Design review of a minibinder against an O-methyltransferase

The starting design was a 64-residue minibinder that sat with its first strand paired edge to edge with a strand of the target, an O-methyltransferase.

Target sequence: MEHSFSDVDAYFSEKLVGSDPLFDKLLQNNAKHGLPPHDVSPSQGKFLYLLAKIKGAKRILEIGTLGGYSTLWFAKALEPGGEIISLEFDPKHAAVAKENLMMANVSEQVTILIGAAAENLDRLAASETVPFDLIFIDADKENNSVYLEYALKLAKPGTIIIGDNVVRDGAVLDANSSDGRVIGVRSFIDDLAAHPELSSTAIETVGVKGYDGFTISIVEF

Starting design: MTQEELEAKALAKFDELKKKGLQTDDGVVELAFDIKDDDGEERLVIIEVDFDTGDVDIEISPLN

Predicted starting complex, target first:
């Protein structure tokens, strides 16, 4: 191939995403505080934004906040009066994410539930009163099946469910893996395939973040 | 706006958020959100509520 996947991704990002000082400042602040650079790419962030806009999303659940990069994309896409519930294990990550969102003037739309995601998801599901329009699963892959089970309780017909990082450099094919993240992703894919209410597919991605991919599902019923 | 008035606003917002999707009765819940003071300035709130003991820990800090 004459040009790399990263070169093509950078070309599209420059032309279609452009630069925004608020996103640059967010990533710089994350690095300053020692947060790992596991954010989605700019093109992937814009894609999440476009999905939320297409859906007309008013309520978004995000499992895995980190420093708020994807959170900021979702916040910019929300319908008026909309909100994001974002789950983050590490209170230091949550504080950095809120700082970033405040600097971008979107923090009022975002509440971060701090601690173990399964515990906070259990609390949300017990409410039974507020389904989400879009659910983004982007945290510890070992627990993806647990997160999917809660996502289904928190969904309604038409809810979009997205599972990130499902390719694992191709390791997702290894049925004998001892890597808990690969095992968790494989279980998640099996659950998507077996669940009668979901219509799902996976898209492989290449670019500045290397070889990976995500699933997208819609709740049919 | 006094510290006590800010804390009352933080608790009111926590109660609002709790009604939207938090189960009560046991355990420790920790949230990060923001409130606006009477001058319209945003303040970061980190609140921790221990429903087993009734203990509440509220941190309110200025932005920027």
């Amino acid at each position: 191939m004459e040009h790399s996947f990263s070169d093509v991704d950078a070309y599209f990002s420059e032309k279609l995403v452009g630069s925004d000082p608020l996103f640059d400042k967010l990533l710089q602040n994350n690095a300053k505080h020692g947060l790992p650079p596991h954010d989605v790419s700019p093109s992937q962030g814009k894609f999440l934004y476009l999905l939320a806009k297409i859906k007309g999303a008013k309520r978004i659940l995000e499992i895995g906040t980190l420093g708020g990069y994807s959170t900021l994309w979702f916040a910019k896409a929300l319908e008026p009066g909309g909100e994001i519930i974002s789950l983050e294990f590490d209170p230091k990550h949550a504080a950095v994410a809120k700082e970033n969102l405040m600097m971008a003037n979107v923090s009022e739309q975002v509440t971060i539930l701090i601690g173990a995601a399964a515990e906070n998801l259990d609390r949300l599901a017990a409410s039974e009163t507020v389904p989400f329009d879009l659910i983004f699963i982007d945290a510890d892959k070992e627990n993806n099946s647990v997160y999917l089970e809660y996502a289904l309780k928190l969904a309604k017909p038409g809810t979009i469910i997205i599972g990130d990082n499902v390719v694992r450099d191709g390791a997702v094919l290894d049925a004998n893996s001892s890597d808990g993240r690969v095992i968790g992703v494989r279980s998640f894919i099996d659950d998507l395939a077996a669940h009668p209410e979901l219509s799902s597919t996976a898209i492989e991605t290449v670019g500045v973040k290397g070889y990976d991919g995500f699933t997208i599902s819609i709740v049919e019923f | 706006m006094t510290q006590e008035e800010l804390e009352a606003k933080a608790l009111a917002k926590f109660d609002e958020l709790k009604k939207k999707g938090l189960q009560t009765d046991d355990g420790v819940v920790e949230l990060a959100f923001d409130i606006k003071d009477d001058d319209g300035e945003e303040r970061l709130v980190i609140i921790e509520v221990d429903f087993d003991t009734g203990d509440v820990d509220i941190e309110i800090s200025p932005l920027n």

All structures and binding effects described here were computed, and experiments might show something different.

Binder Glu30 and Ala32 made backbone hydrogen bonds with target Ile114 and Ile112, while binder Leu22 and Leu31 rested on target Leu113. At one end of the pairing, binder Val28 and Val29 met target Arg123. At the other, binder Asp34 formed a salt bridge with target Lys98, and binder Leu44 and Leu63 lay against target Met102. Further salt bridges joined binder Lys20 and Lys36 to target Glu83 and Glu108, respectively.

Trial 1 changed lysine 20 to glycine and alanine 32 to leucine, and scored below the starting design. The variant could not be placed reliably on the target. Glycine removed the first helix's charged partner for target Glu83, and it also tends to weaken helices. Leucine added bulk where the binder's backbone paired with target Ile112. Either mutation could have been responsible.

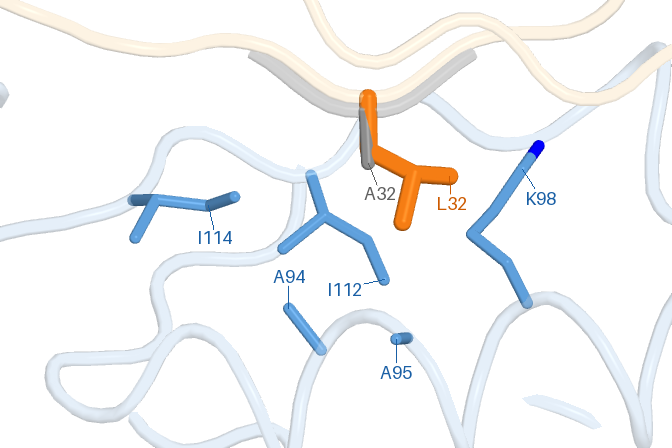
Alanine 32 to leucine, overlaid on the earlier pose, with the old side chain gray, the new one orange, and target residues including Ala95, Lys98 and Ile112 blue. Throughout, dashed lines are the polar contacts of just the one model drawn; the text goes by what most predictions agree on, which may be fewer bonds.

Trial 2 combined leucine 17 to phenylalanine, aspartate 26 to proline, aspartate 34 to arginine and leucine 44 to valine, and was strongly disfavored by the calculation. No dependable binding arrangement emerged. Binder Leu17 and Asp26 had only grazed the target, whereas Asp34 and Leu44 had both engaged target Lys98 and Met102. That made the latter pair the likelier suspects, although this trial could not separate the four mutations.

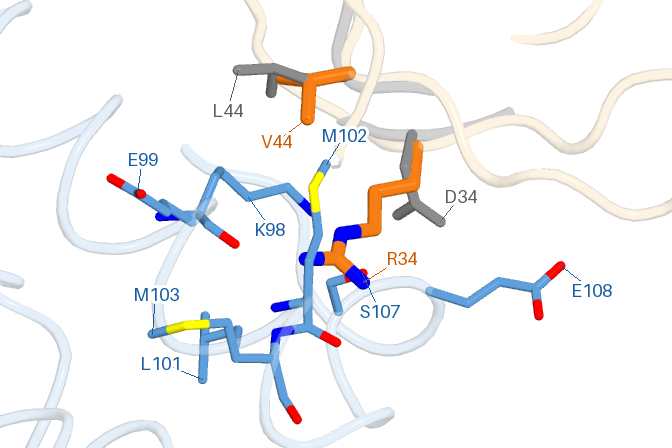
Aspartate 34 to arginine and leucine 44 to valine, overlaid on the earlier pose near target Lys98, Met102, Ser107 and Glu108.

Trial 3, glutamate 42 to phenylalanine, scored below the starting design. On the binder's second strand, Glu42 had sat close to target Glu108, a pairing of like charges. Phenylalanine removed that charge, yet the binder's position became uncertain. A large, rigid ring may have cost more than the relief of repulsion gained.

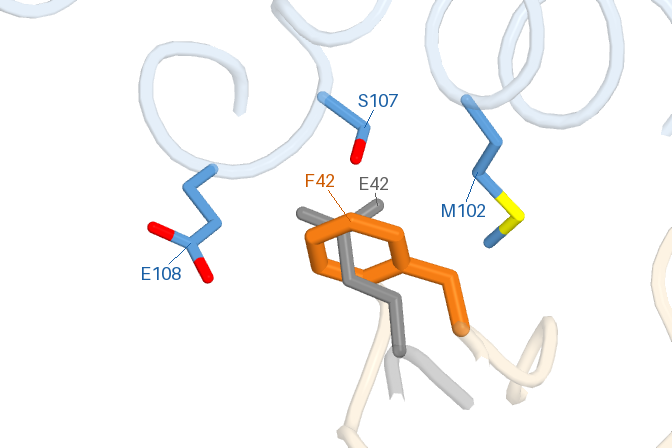
Glutamate 42 to phenylalanine, with target Met102, Ser107 and Glu108.

Trial 4 changed alanine 32 to isoleucine, which the calculation disfavored. The backbone bond to target Ile112 could no longer be assessed, because the complex was poorly defined. Strand pairing holds this position close to the target, so a branched side chain probably lacked room. That reading also fitted the leucine in trial 1.

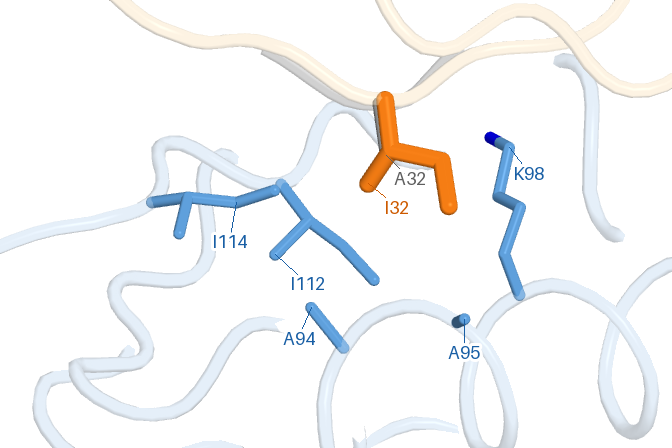
Alanine 32 to isoleucine, among target Ala94, Ala95, Lys98, Ile112 and Ile114.

Trial 5 made the mutation of aspartate 34 to arginine alone, and scored far below the starting design. Besides its salt bridge with target Lys98, the aspartate had hydrogen-bonded to Ser107 and lain against Met102. Arginine put a long, positive side chain where a short acid had complemented the lysine, and no trustworthy placement remained. Repulsion and crowding were both plausible causes, and this mutation could by itself have accounted for the large drop in trial 2.

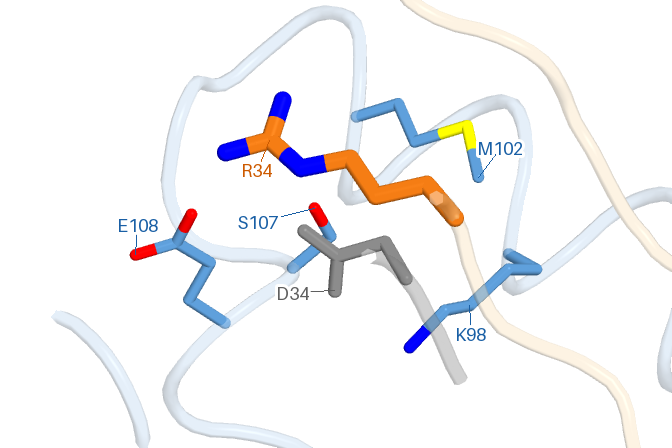
Aspartate 34 to arginine, with target Lys98, Met102, Ser107 and Glu108.

Trial 6, glutamate 42 to leucine, was favored by the calculation and became the current lead. Leucine only brushed target Met102 and Ser107, and binder Asp34 and Leu63 lost their packing against Met102. The gain therefore probably came from removing the negative charge beside target Glu108, using a side chain more easily accommodated than phenylalanine.

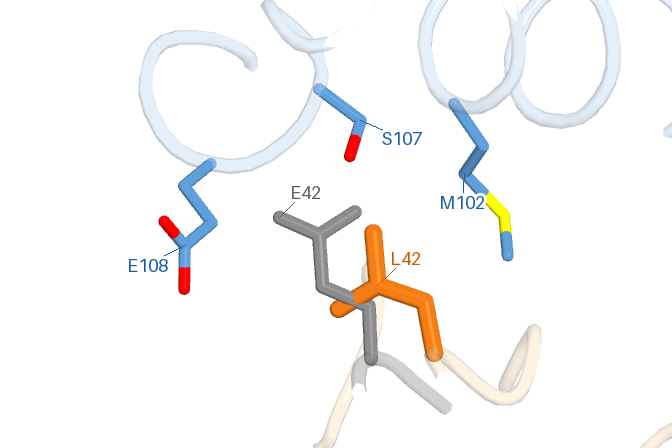
Glutamate 42 to leucine, with target Met102, Ser107 and Glu108.

Trial 7 changed lysine 36 to proline and scored below the current lead. Binder Lys36 had by then made only light contact with target Glu108, but the variant had no well-defined position on the target. Proline lacks a backbone amide hydrogen and may have distorted the first strand, while also removing a positive charge near the target's acid.

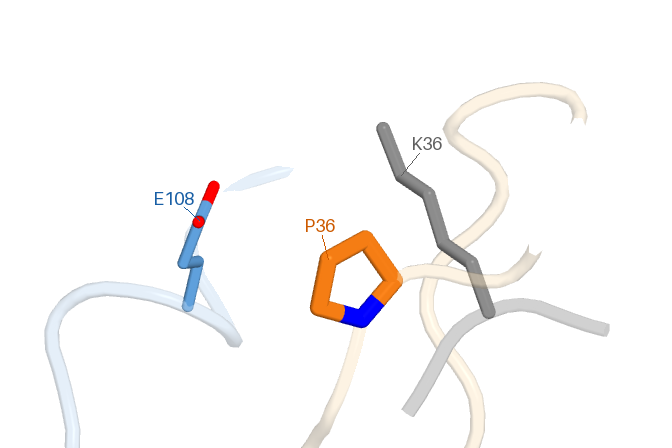
Lysine 36 to proline, beside target Glu108.

In trial 8, threonine 24 to glutamate was disfavored relative to the current lead. The threonine, in the loop before the binder's first strand, had leaned on target Arg123. Glutamate might have been expected to pair with that arginine, but it made no lasting contact with the target. Losing the threonine's packing was a likely cost, even though binder Leu63 returned to target Met102.

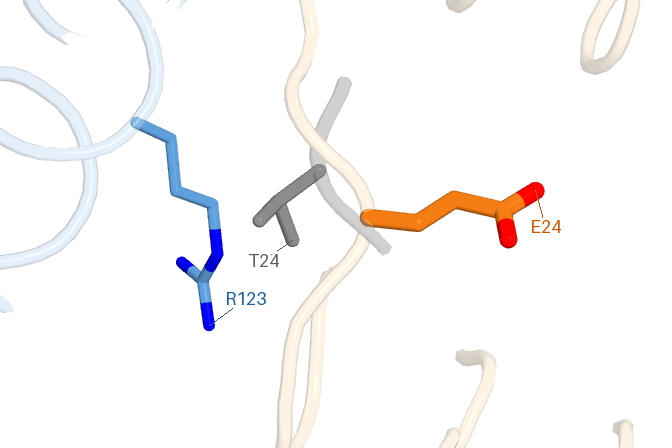
Threonine 24 to glutamate, beside target Arg123.

Trial 9, leucine 42 to valine, scored below the current lead. Valine packed against target Met102, which leucine had merely skimmed, and binder Leu63 also regained that residue. These added contacts did not explain the decline, and leucine stayed.

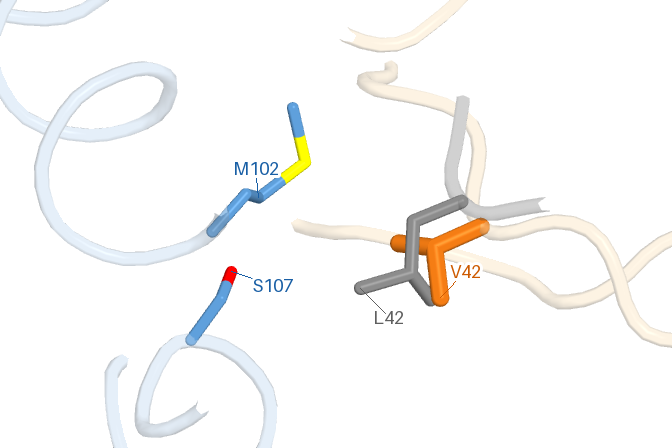
Leucine 42 to valine, with target Met102 and Ser107.

Trial 10 changed glutamine 23 to arginine and scored far above the current lead, replacing it. The glutamine had made only glancing contact with target Arg123 and Ser127. From the same loop position, arginine formed a salt bridge with target Asp122, packed against Arg123 and Ala126, and made hydrogen bonds involving the backbone with Arg123. Binder Asp26 also gained a backbone hydrogen bond to target Arg123, while binder Thr24 lost its packing there and Leu63 again met target Met102. The loop appeared better anchored on the target helix, evidently enough to outweigh having two arginines close together.

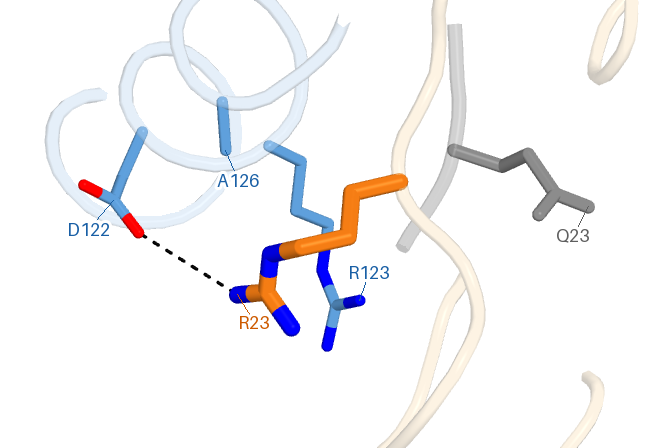
Glutamine 23 to arginine, with the old binder overlaid on the new pose beside target Asp122, Arg123 and Ala126.

Trial 11 paired lysine 18 to valine with phenylalanine 33 to tyrosine, and the calculation favored it, so both were carried forward. Position 18, in the binder's first helix, had no persistent target contact before or after. On the first strand, Tyr33 kept the phenylalanine's faint contact with target Lys98 and added another with Thr111. Such small differences did little to explain the gain, and neither mutation could be credited alone.

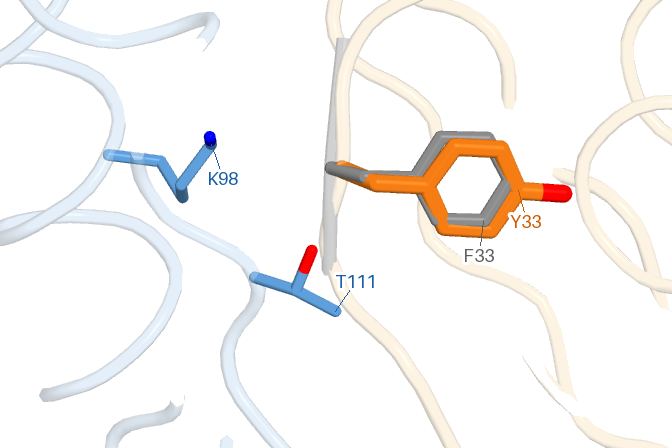
Phenylalanine 33 to tyrosine, with target Lys98 and Thr111.

Trial 12 changed glycine 27 to tyrosine and leucine 42 to lysine, and scored far below the current lead. The prediction did not settle on a reliable complex. Binder Gly27 had sat in the loop at the fringe of target Arg123, where tyrosine may have been too bulky or unable to adopt a glycine's backbone shape. Binder Leu42 had by then packed against target Glu108. Lysine offered the opposite charge to that acid, but any benefit was not enough in this combination.

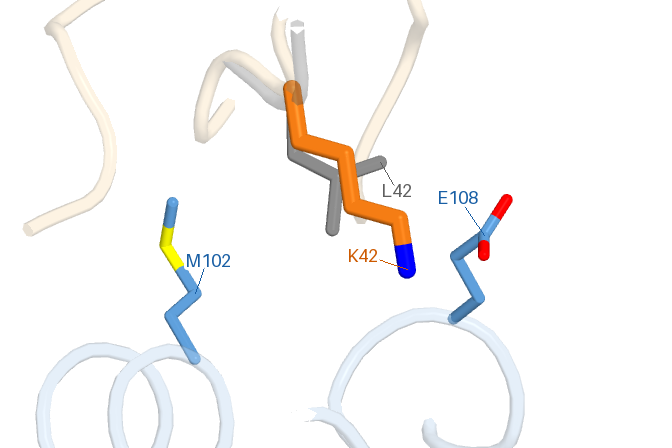
Leucine 42 to lysine, overlaid on the earlier pose near target Met102 and Glu108.

Trial 13, isoleucine 46 to valine, was strongly disfavored by the calculation. From the binder's second strand, isoleucine had reached target Ala95. Valine, shorter by one carbon, lost that packing and made only a marginal contact with target Ile114. The large penalty suggested that the full length of isoleucine was needed to fill the space over the small alanine.

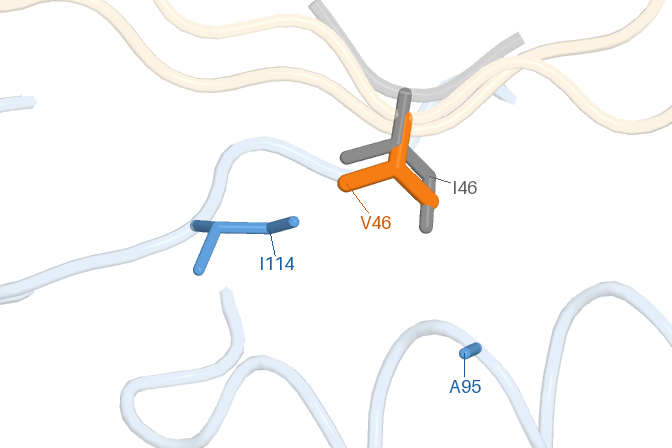
Isoleucine 46 to valine, with target Ala95 and Ile114.

Trial 14 combined leucine 17 to isoleucine, lysine 20 to arginine, leucine 22 to methionine and glutamate 30 to methionine, and scored above the current lead, so all four were kept. Binder Ile17 turned a light touch on target Thr111 into packing, and Arg20 lightly met target Glu83 as well as Thr129. Binder Met22 held on to target Leu113 and Arg123 but lost Leu124. Binder Met30 preserved the backbone bond and packing with target Ile114 and also reached Pro91. A flexible, nonpolar side chain plausibly suited that hydrophobic patch better than glutamate, although no mutation's share was isolated.

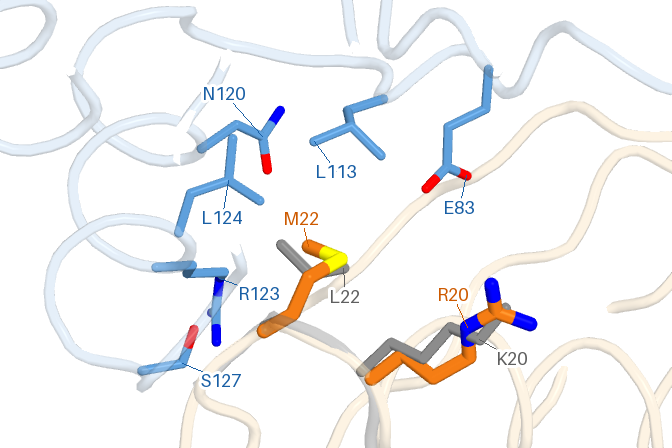
Leucine 22 to methionine and lysine 20 to arginine, with target residues including Glu83, Leu113, Arg123 and Leu124.

Trial 15 changed glycine 21 to leucine and scored about level with the current lead, which was retained. Leucine kept this loop position's backbone hydrogen bond to target Ser127 and added packing against Ile85. Binder Arg23 came to rest on target Ser127 and away from the charge of Arg123, but lost its Asp122 salt bridge and a hydrogen bond to Arg123. Binder Arg20 also approached the like charge of target Arg59. The gains and losses may have cancelled.

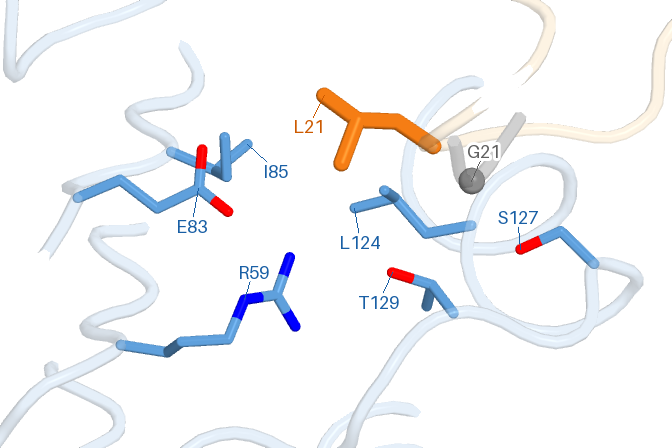
Glycine 21 to leucine, with target residues including Arg59, Ile85 and Ser127.

The best design overall came from trial 14 and scored far above the start. It carried Ile17, Val18, Arg20, Met22, Arg23, Met30, Tyr33 and Leu42.

Final design: MTQEELEAKALAKFDEIVKRGMRTDDGVVMLAYDIKDDDGELRLVIIEVDFDTGDVDIEISPLN

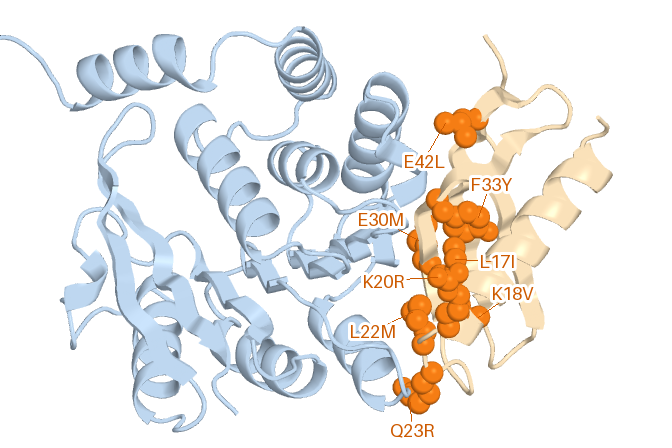
The whole final complex, with the target pale blue, the binder pale orange and side chains that differ from the start shown as orange spheres.

For this target, the predictions favored a binder strand paired with target Ile112 and Ile114 through positions 32 and 30, with a small side chain at 32. Nonpolar binder residues surrounded that pairing: 22 and 31 on target Leu113, 30 on Pro91 and Ile114, 17 on Thr111, and 44 and 46 on Ala95, with isoleucine much preferred to valine at 46. At one end, the predictions favored binder Arg23 against target Asp122, in a loop hydrogen-bonded to Arg123 and Ser127. At the other, they favored binder Asp34 against target Lys98 and Ser107, with binder Lys36 and the uncharged Leu42 beside Glu108.

The calculation argued against arginine at binder position 34, added bulk at 32, proline at 36 and glutamate at 24, and it preferred leucine at 42 to glutamate, phenylalanine or valine. Extra contacts alone did not reliably improve predicted binding.